The target is a bacterial RelE/StbE family addiction module toxin.

Target sequence: MLIIESKRFTDELNSICDFIAKDSINRAIAFQQELKSKLDNIAFMPYLNRKSIKFNDENIRDFIFKGYVIPYLIDDDKIVILGIYKRNLWNK

Starting antibody Fv, numbered sequentially along each chain: VH: QVQLVQSGAEVKKPGASVKVSCKASGYTFTNFYLHWVRQAPGQGLEWMGWIDPKDGKTNYAQKVQGRVTMTADTSTSTAYMDLRSLRSDDTAVYYCARQNRRGALSVWGQGTTVTVSS VL: DIVMTQTPLSLSVTPGQPASISCKSSQSYVTQYGNYLIYWYLQKPGQPPQLLIYEATKRASGVPDRFSGSGSGTDFTLKISRVEAEDVGIYYCMQIAGQTLTFGQGTKVEIK

Computed backbone of the complex, before any changes:
């Protein structure tokens, strides 16, 4: 299955990496590299992660990475990464 | 009905190669990973690796790394496993199996017996 | 490398009695949601393996409810509440770690 990163995800990821880079550029690079590696594994078992609480759709799943929530859509032939946000910010 | 049909039995000498085919039907071939699993006589199951037919990406078990090549022909919906430099301990039944989207090997081919003897 | 160890390797069961098969992983592998990628297969004589249990506890479609999976950490169990003649064969556990698969050595179940 093909993995597509949405513009929203790219913009949100860039904001997170910019925040980390204020403390350490090396940690920001490591964060992004590890995340991209983990996202590549989603196509292997796309329904493994739980149904997204935010979207309430069987085909939208949440991947949790270092306290961030990454919702993605499973389509017939592709996976669309919808965004990335901090879990604690959504509880409010 | 999802089905995997494998090529027939093979007899080989040590040092030769074998190429086993697995023809898929009843589903979109490029949407699911295919695995190869072998079973020596009287022994357990041994995972050999997988192929993603969409792009030909593979991942091989350490024990067969360097001796195995897995390929897929999307025009015929057929996967191939090529095992080189055969040894007597490669004598086994070779299965192809389709991984479902939860990681399980839920559909299996009938198996192909490969015998390696001098 | 992950090693999956099954016990017992062979099991002789009176029909209608329970059976229990243990599978221990050398390395705990759990998803961030608490899911274990543990799978159980039955290989009946002369047949390819068939799926019984996925994700440690979930029965595959068409599998009778006398089969159940449990466990956590590195220790997993397949139970058959009442063994029937059709349950004869070799049972394998399997773990997915990352993108690699490892089978246990198998447990032969037969009727005595």
């Amino acid at each position: 299955m093909l993995i597509i990163e949405s513009k929203r995800f790219t913009d949100e990821l860039n904001s997170i990496c910019d925040f980390i880079a204020k403390d350490s550029i090396n940690r920001a690079i490591a964060f992004q590299q590890e995340l991209k590696s983990k996202l590549d594994n989603i196509a292997f078992m796309p329904y493994l992660n739980r149904k997204s609480i935010k979207f309430n759709d069987e085909n939208i799943r949440d991947f949790i990475f270092k306290g961030y929530v990454i919702p993605y859509l499973i389509d017939d032939d592709k996976i669309v990464i919808l965004g990335i946000y901090k879990r604690n910010l959504w509880n409010k | 009905q999802v089905q995997l049909v494998q090529s027939g039995a093979e007899v080989k000498k040590p040092g030769a190669s074998v190429k086993v085919s697995c023809k898929a039907s009843g589903y979109t071939f490029t949407n699911f990973y295919l695995h190869w699993v072998r079973q020596a006589p009287g022994q357990g199951l041994e995972w050999m690796g997988w192929i993603d037919p969409k792009d030909g990406k593979t991942n091989y078990a350490q024990k067969v790394q360097g001796r195995v090549t897995m390929t897929a022909d999307t025009s015929t919906s057929t996967a191939y496993m090529d095992l080189r430099s055969l040894r007597s301990d490669d004598t086994a039944v070779y299965y192809c199996a389709r991984q479902n989207r939860r990681g399980a090997l839920s559909v299996w081919g009938q198996g192909t017996t490969v015998t390696v003897s001098s | 490398d992950i090693v999956m160890t099954q016990t017992p390797l062979s099991l002789s069961v009176t029909p209608g009695q329970p059976a229990s098969i243990s599978c221990k992983s050398s390395q705990s592998y759990v998803t961030q949601y608490g899911n274990y990628l543990i799978y159980w297969y039955l290989q009946k004589p002369g047949q390819p393996p068939q799926l019984l249990i996925y994700e440690a506890t979930k029965r595959a479609s068409g599998v009778p409810d006398r089969f159940s999976g449990s466990g956590s950490g590195t220790d997993f169990t397949l139970k058959i509440s009442r063994v029937e003649a059709e349950d004869v064969g070799i049972y394998y556990c399997m773990q997915i770690a990352g993108q690699t698969l490892t089978f246990g050595q198998g447990t032969k179940v037969e009727i005595k």

Every structure and binding effect here is a computer prediction, not a measurement.

## Mutant 1

Problem: Heavy Y33 rests against target A43 and F44, while light G98 only grazes F44. What does heavy Y33L + light G98W do?

Solution: Predicted affinity falls, and the start remains the reference. No reliable pose emerges. Losing the tyrosine ring or crowding F44 with tryptophan could each be responsible.

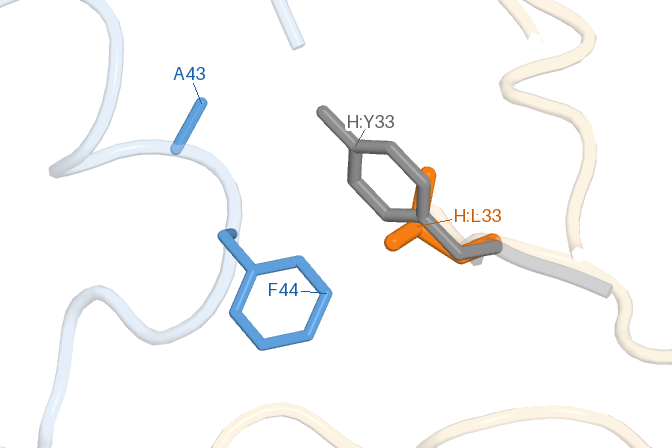
Heavy Y33L by target A43 and F44, with the old side chain gray, the new one orange and target residues blue. These views use one predicted model apiece and draw its polar contacts as dashes; the description keeps to bonds found in a majority of the models.

## Mutant 2

Problem: Heavy W50 also lies against target F44. How does heavy W50I fare?

Solution: Computed binding goes down. Isoleucine still touches F44, light I96 joins it, and heavy N31 reaches target D77. These additions probably cannot replace tryptophan's broad aromatic face.

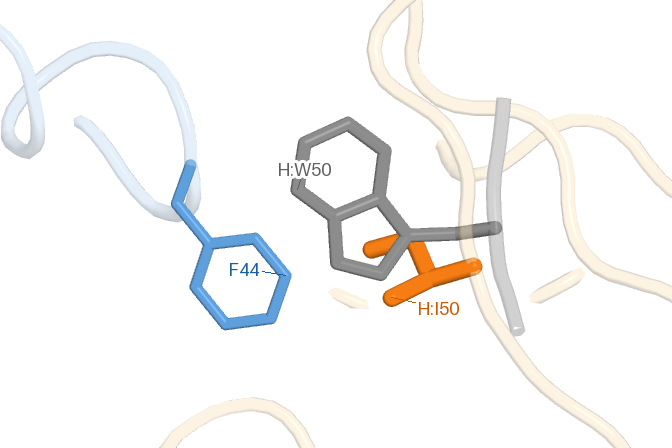
Heavy W50I beside target F44.

## Mutant 3

Problem: What follows when heavy Y33V alone replaces the ring touching target A43 and F44?

Solution: Predicted affinity falls sharply, and the complex cannot be modelled with confidence. Valine likely covers this hydrophobic patch poorly, consistent with a preference for a large ring.

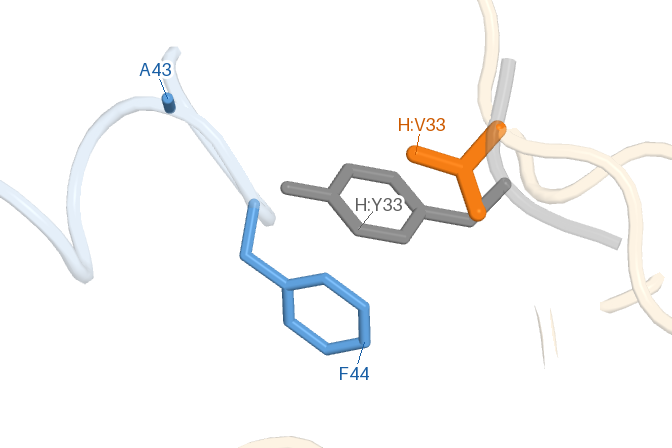
Heavy Y33V with target A43 and F44.

## Mutant 4

Problem: Heavy R102 leans on target Y47 but sits near another positive charge, target R61. What is the effect of heavy R102T?

Solution: The change is predicted to diminish binding. There is no dependable pose, but losing a long side chain against Y47 may outweigh any relief from repulsion.

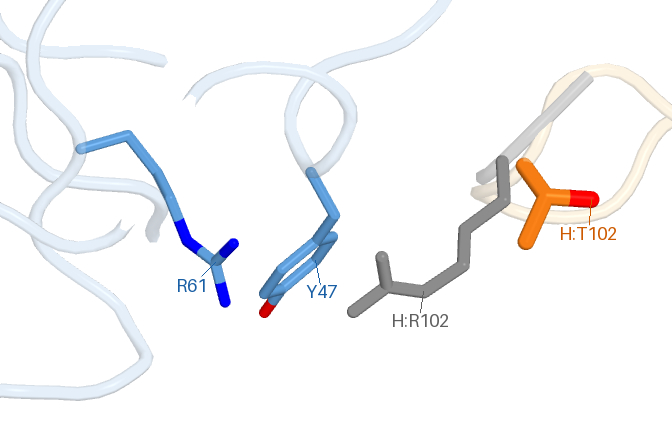
Heavy R102T near target Y47 and R61.

## Mutant 5

Problem: Light Y33, in CDR-L1, contacts target N49 and R50 and hydrogen-bonds to the backbone of target D62. What does light Y33N do?

Solution: Predicted affinity rises, making this the reference. Asparagine keeps the R50 contact and bonds to the backbone of target K51. Light Q32 gains a backbone-to-backbone hydrogen bond with target L48 and touches N49, while heavy R102 forms a salt bridge with target E58. The smaller residue seems to let the surrounding interface settle differently.

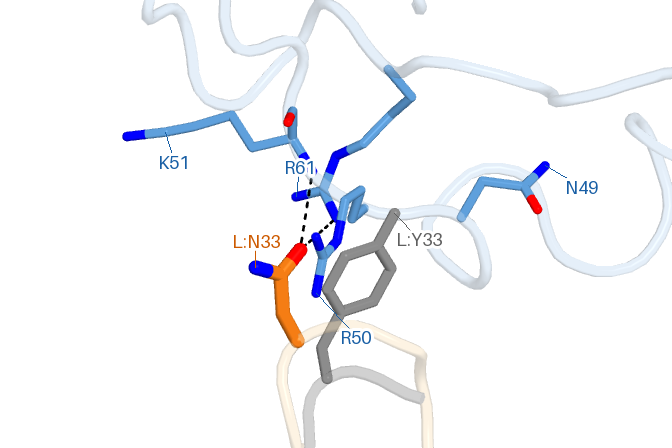
Light Y33N with target N49, R50, K51 and R61, the old binder overlaid on the new pose.

## Mutant 6

Problem: Heavy Q99, in CDR-H3, touches target F44 and hydrogen-bonds to its backbone. How does heavy Q99K compare?

Solution: Computed binding goes down steeply, leaving no trustworthy pose. Lysine probably disrupts the amide's hydrogen bond and puts a charge in hydrophobic surroundings.

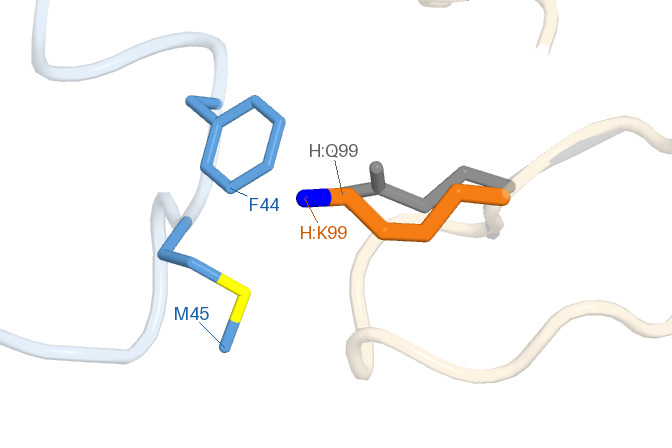
Heavy Q99K overlaid on the earlier pose, by target F44 and M45.

## Mutant 7

Problem: Light Q32 now lies against target N49 and R50 and bonds to the backbones of target L48 and R50. What happens with light Q32W?

Solution: It is predicted to diminish binding greatly. The new contacts are uncertain, but a bulky indole may not fit where slender, polar glutamine follows the target loop.

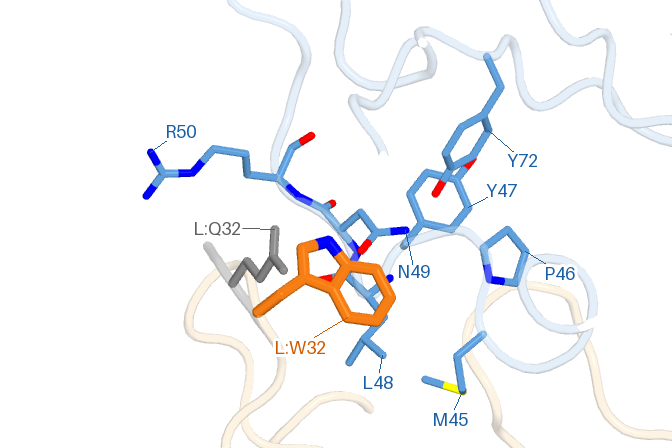
Light Q32W overlaid on the earlier pose, with target M45 through R50 and Y72.

## Mutant 8

Problem: Heavy R101 touches target M1, P46 and Y47 and bonds to the D76 backbone. Light N33 meets target R50 and the K51 backbone. What does heavy R101K + light N33D do?

Solution: Computed binding goes up, and both changes enter the reference. Lysine keeps arginine's contacts and adds a hydrogen bond to the backbone of target D75. Aspartate stays against R50 and trades the K51 bond for a salt bridge with target R61. Each charge plausibly suits its surroundings, but neither change is tested alone.

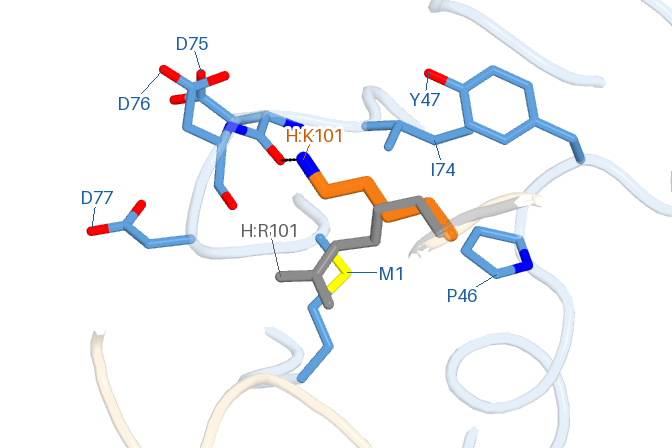
Heavy R101K among target M1, P46, Y47 and I74 through D77.

## Mutant 9

Problem: Heavy D52, in CDR-H2, makes no lasting contact with the target. What comes of heavy D52F?

Solution: The change is predicted to boost binding and joins the reference. Phenylalanine lies against target M1 and L2. Heavy N31 shifts its packing from target D77 to L2 and pairs backbones with it, while heavy T28 bonds to D77. Heavy K54 leaves M1, and heavy K101 loses its bond to target D75. Covering the hydrophobic N-terminal residues likely outweighs these losses.

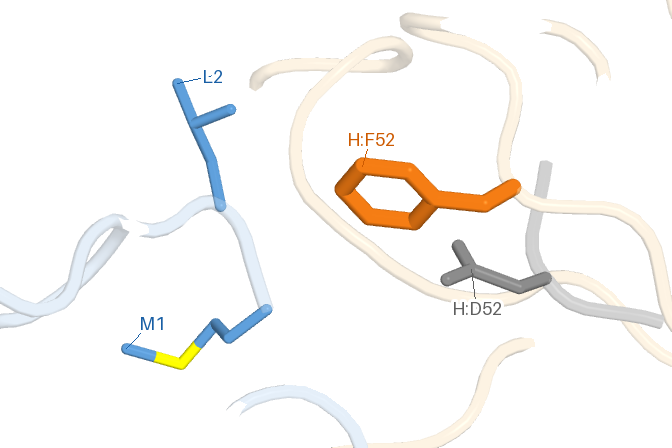
Heavy D52F with target M1 and L2.

## Mutant 10

Problem: Heavy F52 touches target M1 and L2, and heavy K54 touches L2. How does heavy F52Y + heavy K54M fare?

Solution: Predicted affinity falls. Tyrosine bonds to the M1 backbone and meets target A43, while methionine covers M1 and L2. Heavy N31 moves from L2 to M1, and heavy T28 loses target D77, although heavy K101 regains target D75. This rearrangement may fit less well, but the effects of the two changes cannot be separated.

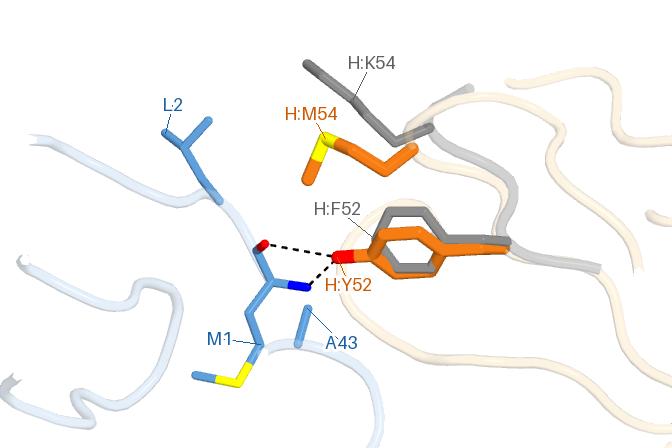
Heavy F52Y + heavy K54M with target M1, L2 and A43, the old binder overlaid on the new pose.

## Mutant 11

Problem: Heavy R102 rests on target Y47 and forms a salt bridge with target E58. What does heavy R102K do?

Solution: Computed binding is about level, so the reference stands. Lysine keeps Y47 but lacks the bridge. Together with the threonine result, this suggests that a long side chain reaching Y47 matters more than pairing with E58.

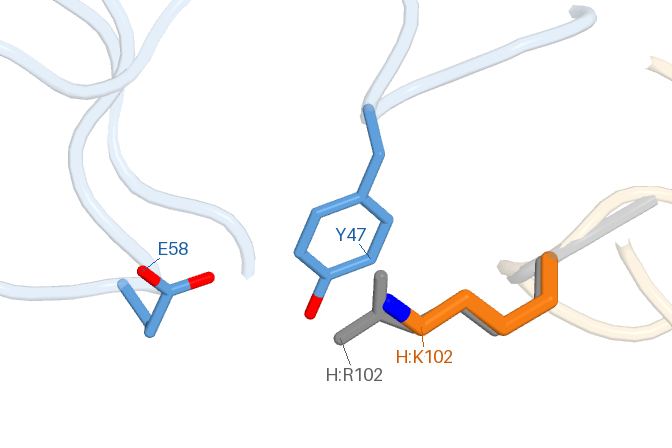
Heavy R102K near target Y47 and E58.

## Mutant 12

Problem: Heavy N31 touches target L2, pairs backbones with it and bonds to the backbone of target D77. What follows from heavy N31Y?

Solution: Predicted affinity hardly moves, and the change is not kept. Tyrosine retains the L2 contacts and lies against target D77 and K78, while heavy T28 loses D77 and light L101 loses target F44. Gains and losses may cancel, and backbone pairing need not depend on the side chain.

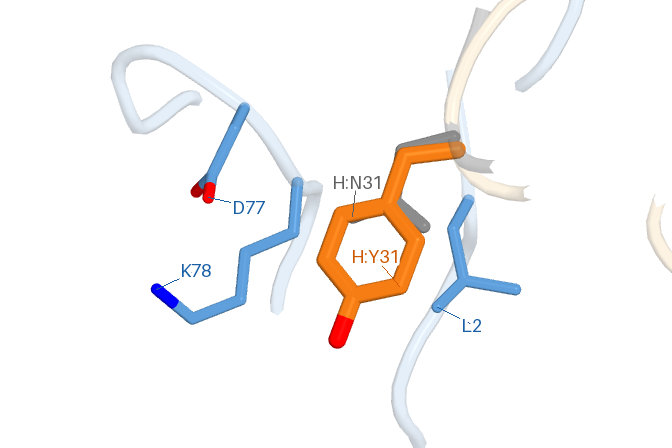
Heavy N31Y with target L2, D77 and K78.

## Mutant 13

Problem: Heavy N31 contacts target L2 and D77. Heavy K101 touches target M1 and Y47 and now forms a salt bridge with target D76. What does heavy N31D + heavy K101D do?

Solution: Computed binding goes far down, with no credible pose. Added negative charges near D76 and D77 are probably repelled, though either change could dominate.

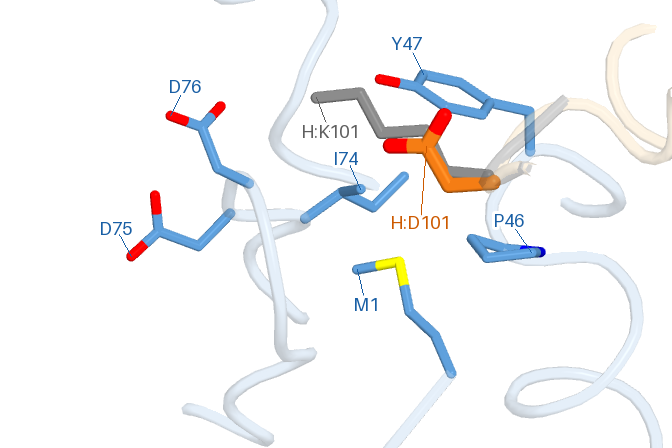
Heavy K101D overlaid on the earlier pose, with target M1, P46, Y47 and I74 through D76.

## Mutant 14

Problem: What happens when heavy K101Y replaces the lysine that touches target M1 and Y47 and pairs with target D76?

Solution: Predicted affinity falls steeply. Tyrosine touches target M1, Y47, I74 and D76 and bonds to the backbone from D75 to D77, but the salt bridge is gone. Heavy F32, heavy F52 and light L101 lose target M1, L2 and F44, respectively. Extra contacts apparently cannot substitute for a positive charge beside this acidic loop.

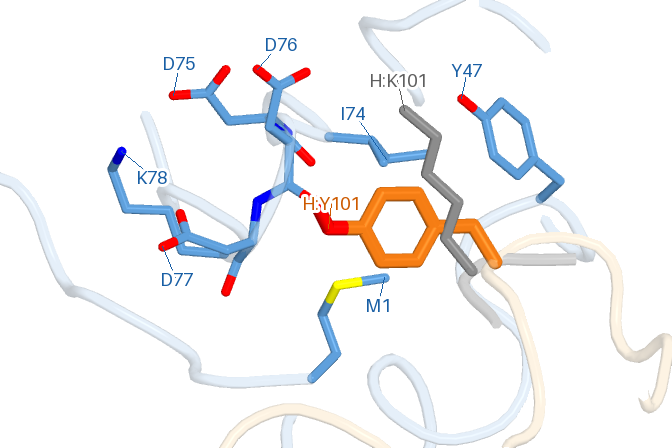
Heavy K101Y among target M1, Y47 and I74 through K78.

## Mutant 15

Problem: Heavy G103, in CDR-H3, only brushes target M45. How does heavy G103L compare?

Solution: Computed binding is essentially unchanged, and the reference stays. Leucine finds no stable target contact, which may explain the indifference. Light Q99 loses its hydrogen bond to target N41 without evident cost.

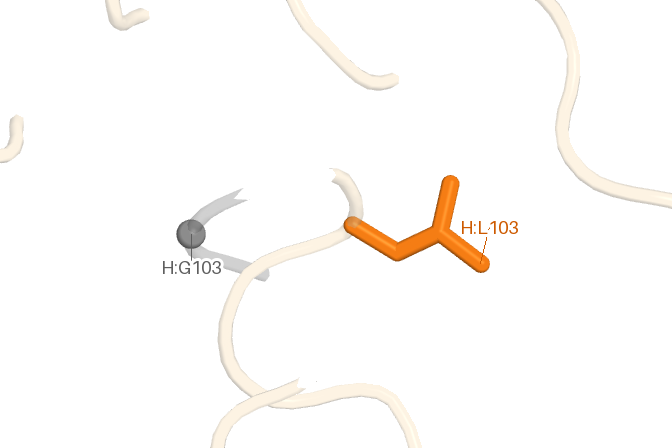
Heavy G103L, the old binder overlaid on the new pose, with no target residue near enough to draw.

## What the predictions favor

The best design is mutant 9, which carries heavy D52F + heavy R101K + light Y33D relative to the start. Its predicted affinity is far higher than the start's, and its interface is modelled with confidence.

Final sequence: VH: QVQLVQSGAEVKKPGASVKVSCKASGYTFTNFYLHWVRQAPGQGLEWMGWIFPKDGKTNYAQKVQGRVTMTADTSTSTAYMDLRSLRSDDTAVYYCARQNKRGALSVWGQGTTVTVSS VL: DIVMTQTPLSLSVTPGQPASISCKSSQSYVTQDGNYLIYWYLQKPGQPPQLLIYEATKRASGVPDRFSGSGSGTDFTLKISRVEAEDVGIYYCMQIAGQTLTFGQGTKVEIK

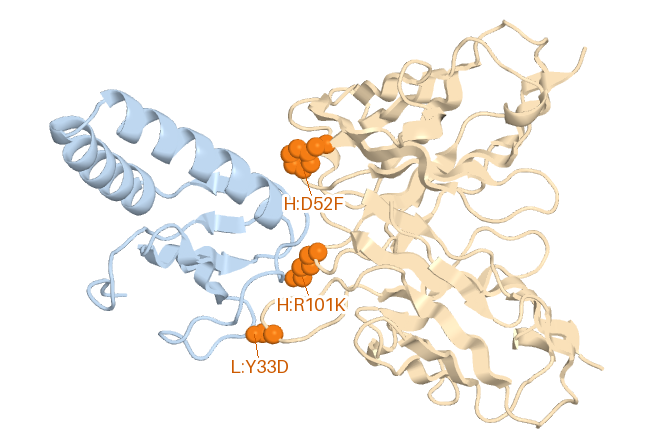
The final complex, target pale blue and binder pale orange, with side chains that differ from the start as orange spheres.

The predictions favor surrounding target F44 with large aromatics at heavy 33 and 50 and a neutral, hydrogen-bonding glutamine at heavy 99. Target M1 and L2 suit phenylalanine at heavy 52. Heavy 101 appears to need a positive charge beside target D76, and heavy 102 a long side chain, arginine or lysine, against target Y47. Around target R50, the preference is for glutamine at light 32 and a small polar residue at light 33, where aspartate can pair with target R61.

The changes to avoid are smaller aliphatic replacements for the rings around target F44, lysine at heavy 99, a short residue at heavy 102, a bulky ring at light 32, and loss or reversal of the charge at heavy 101. Extra bulk at heavy 31 or 103 brings no predicted gain.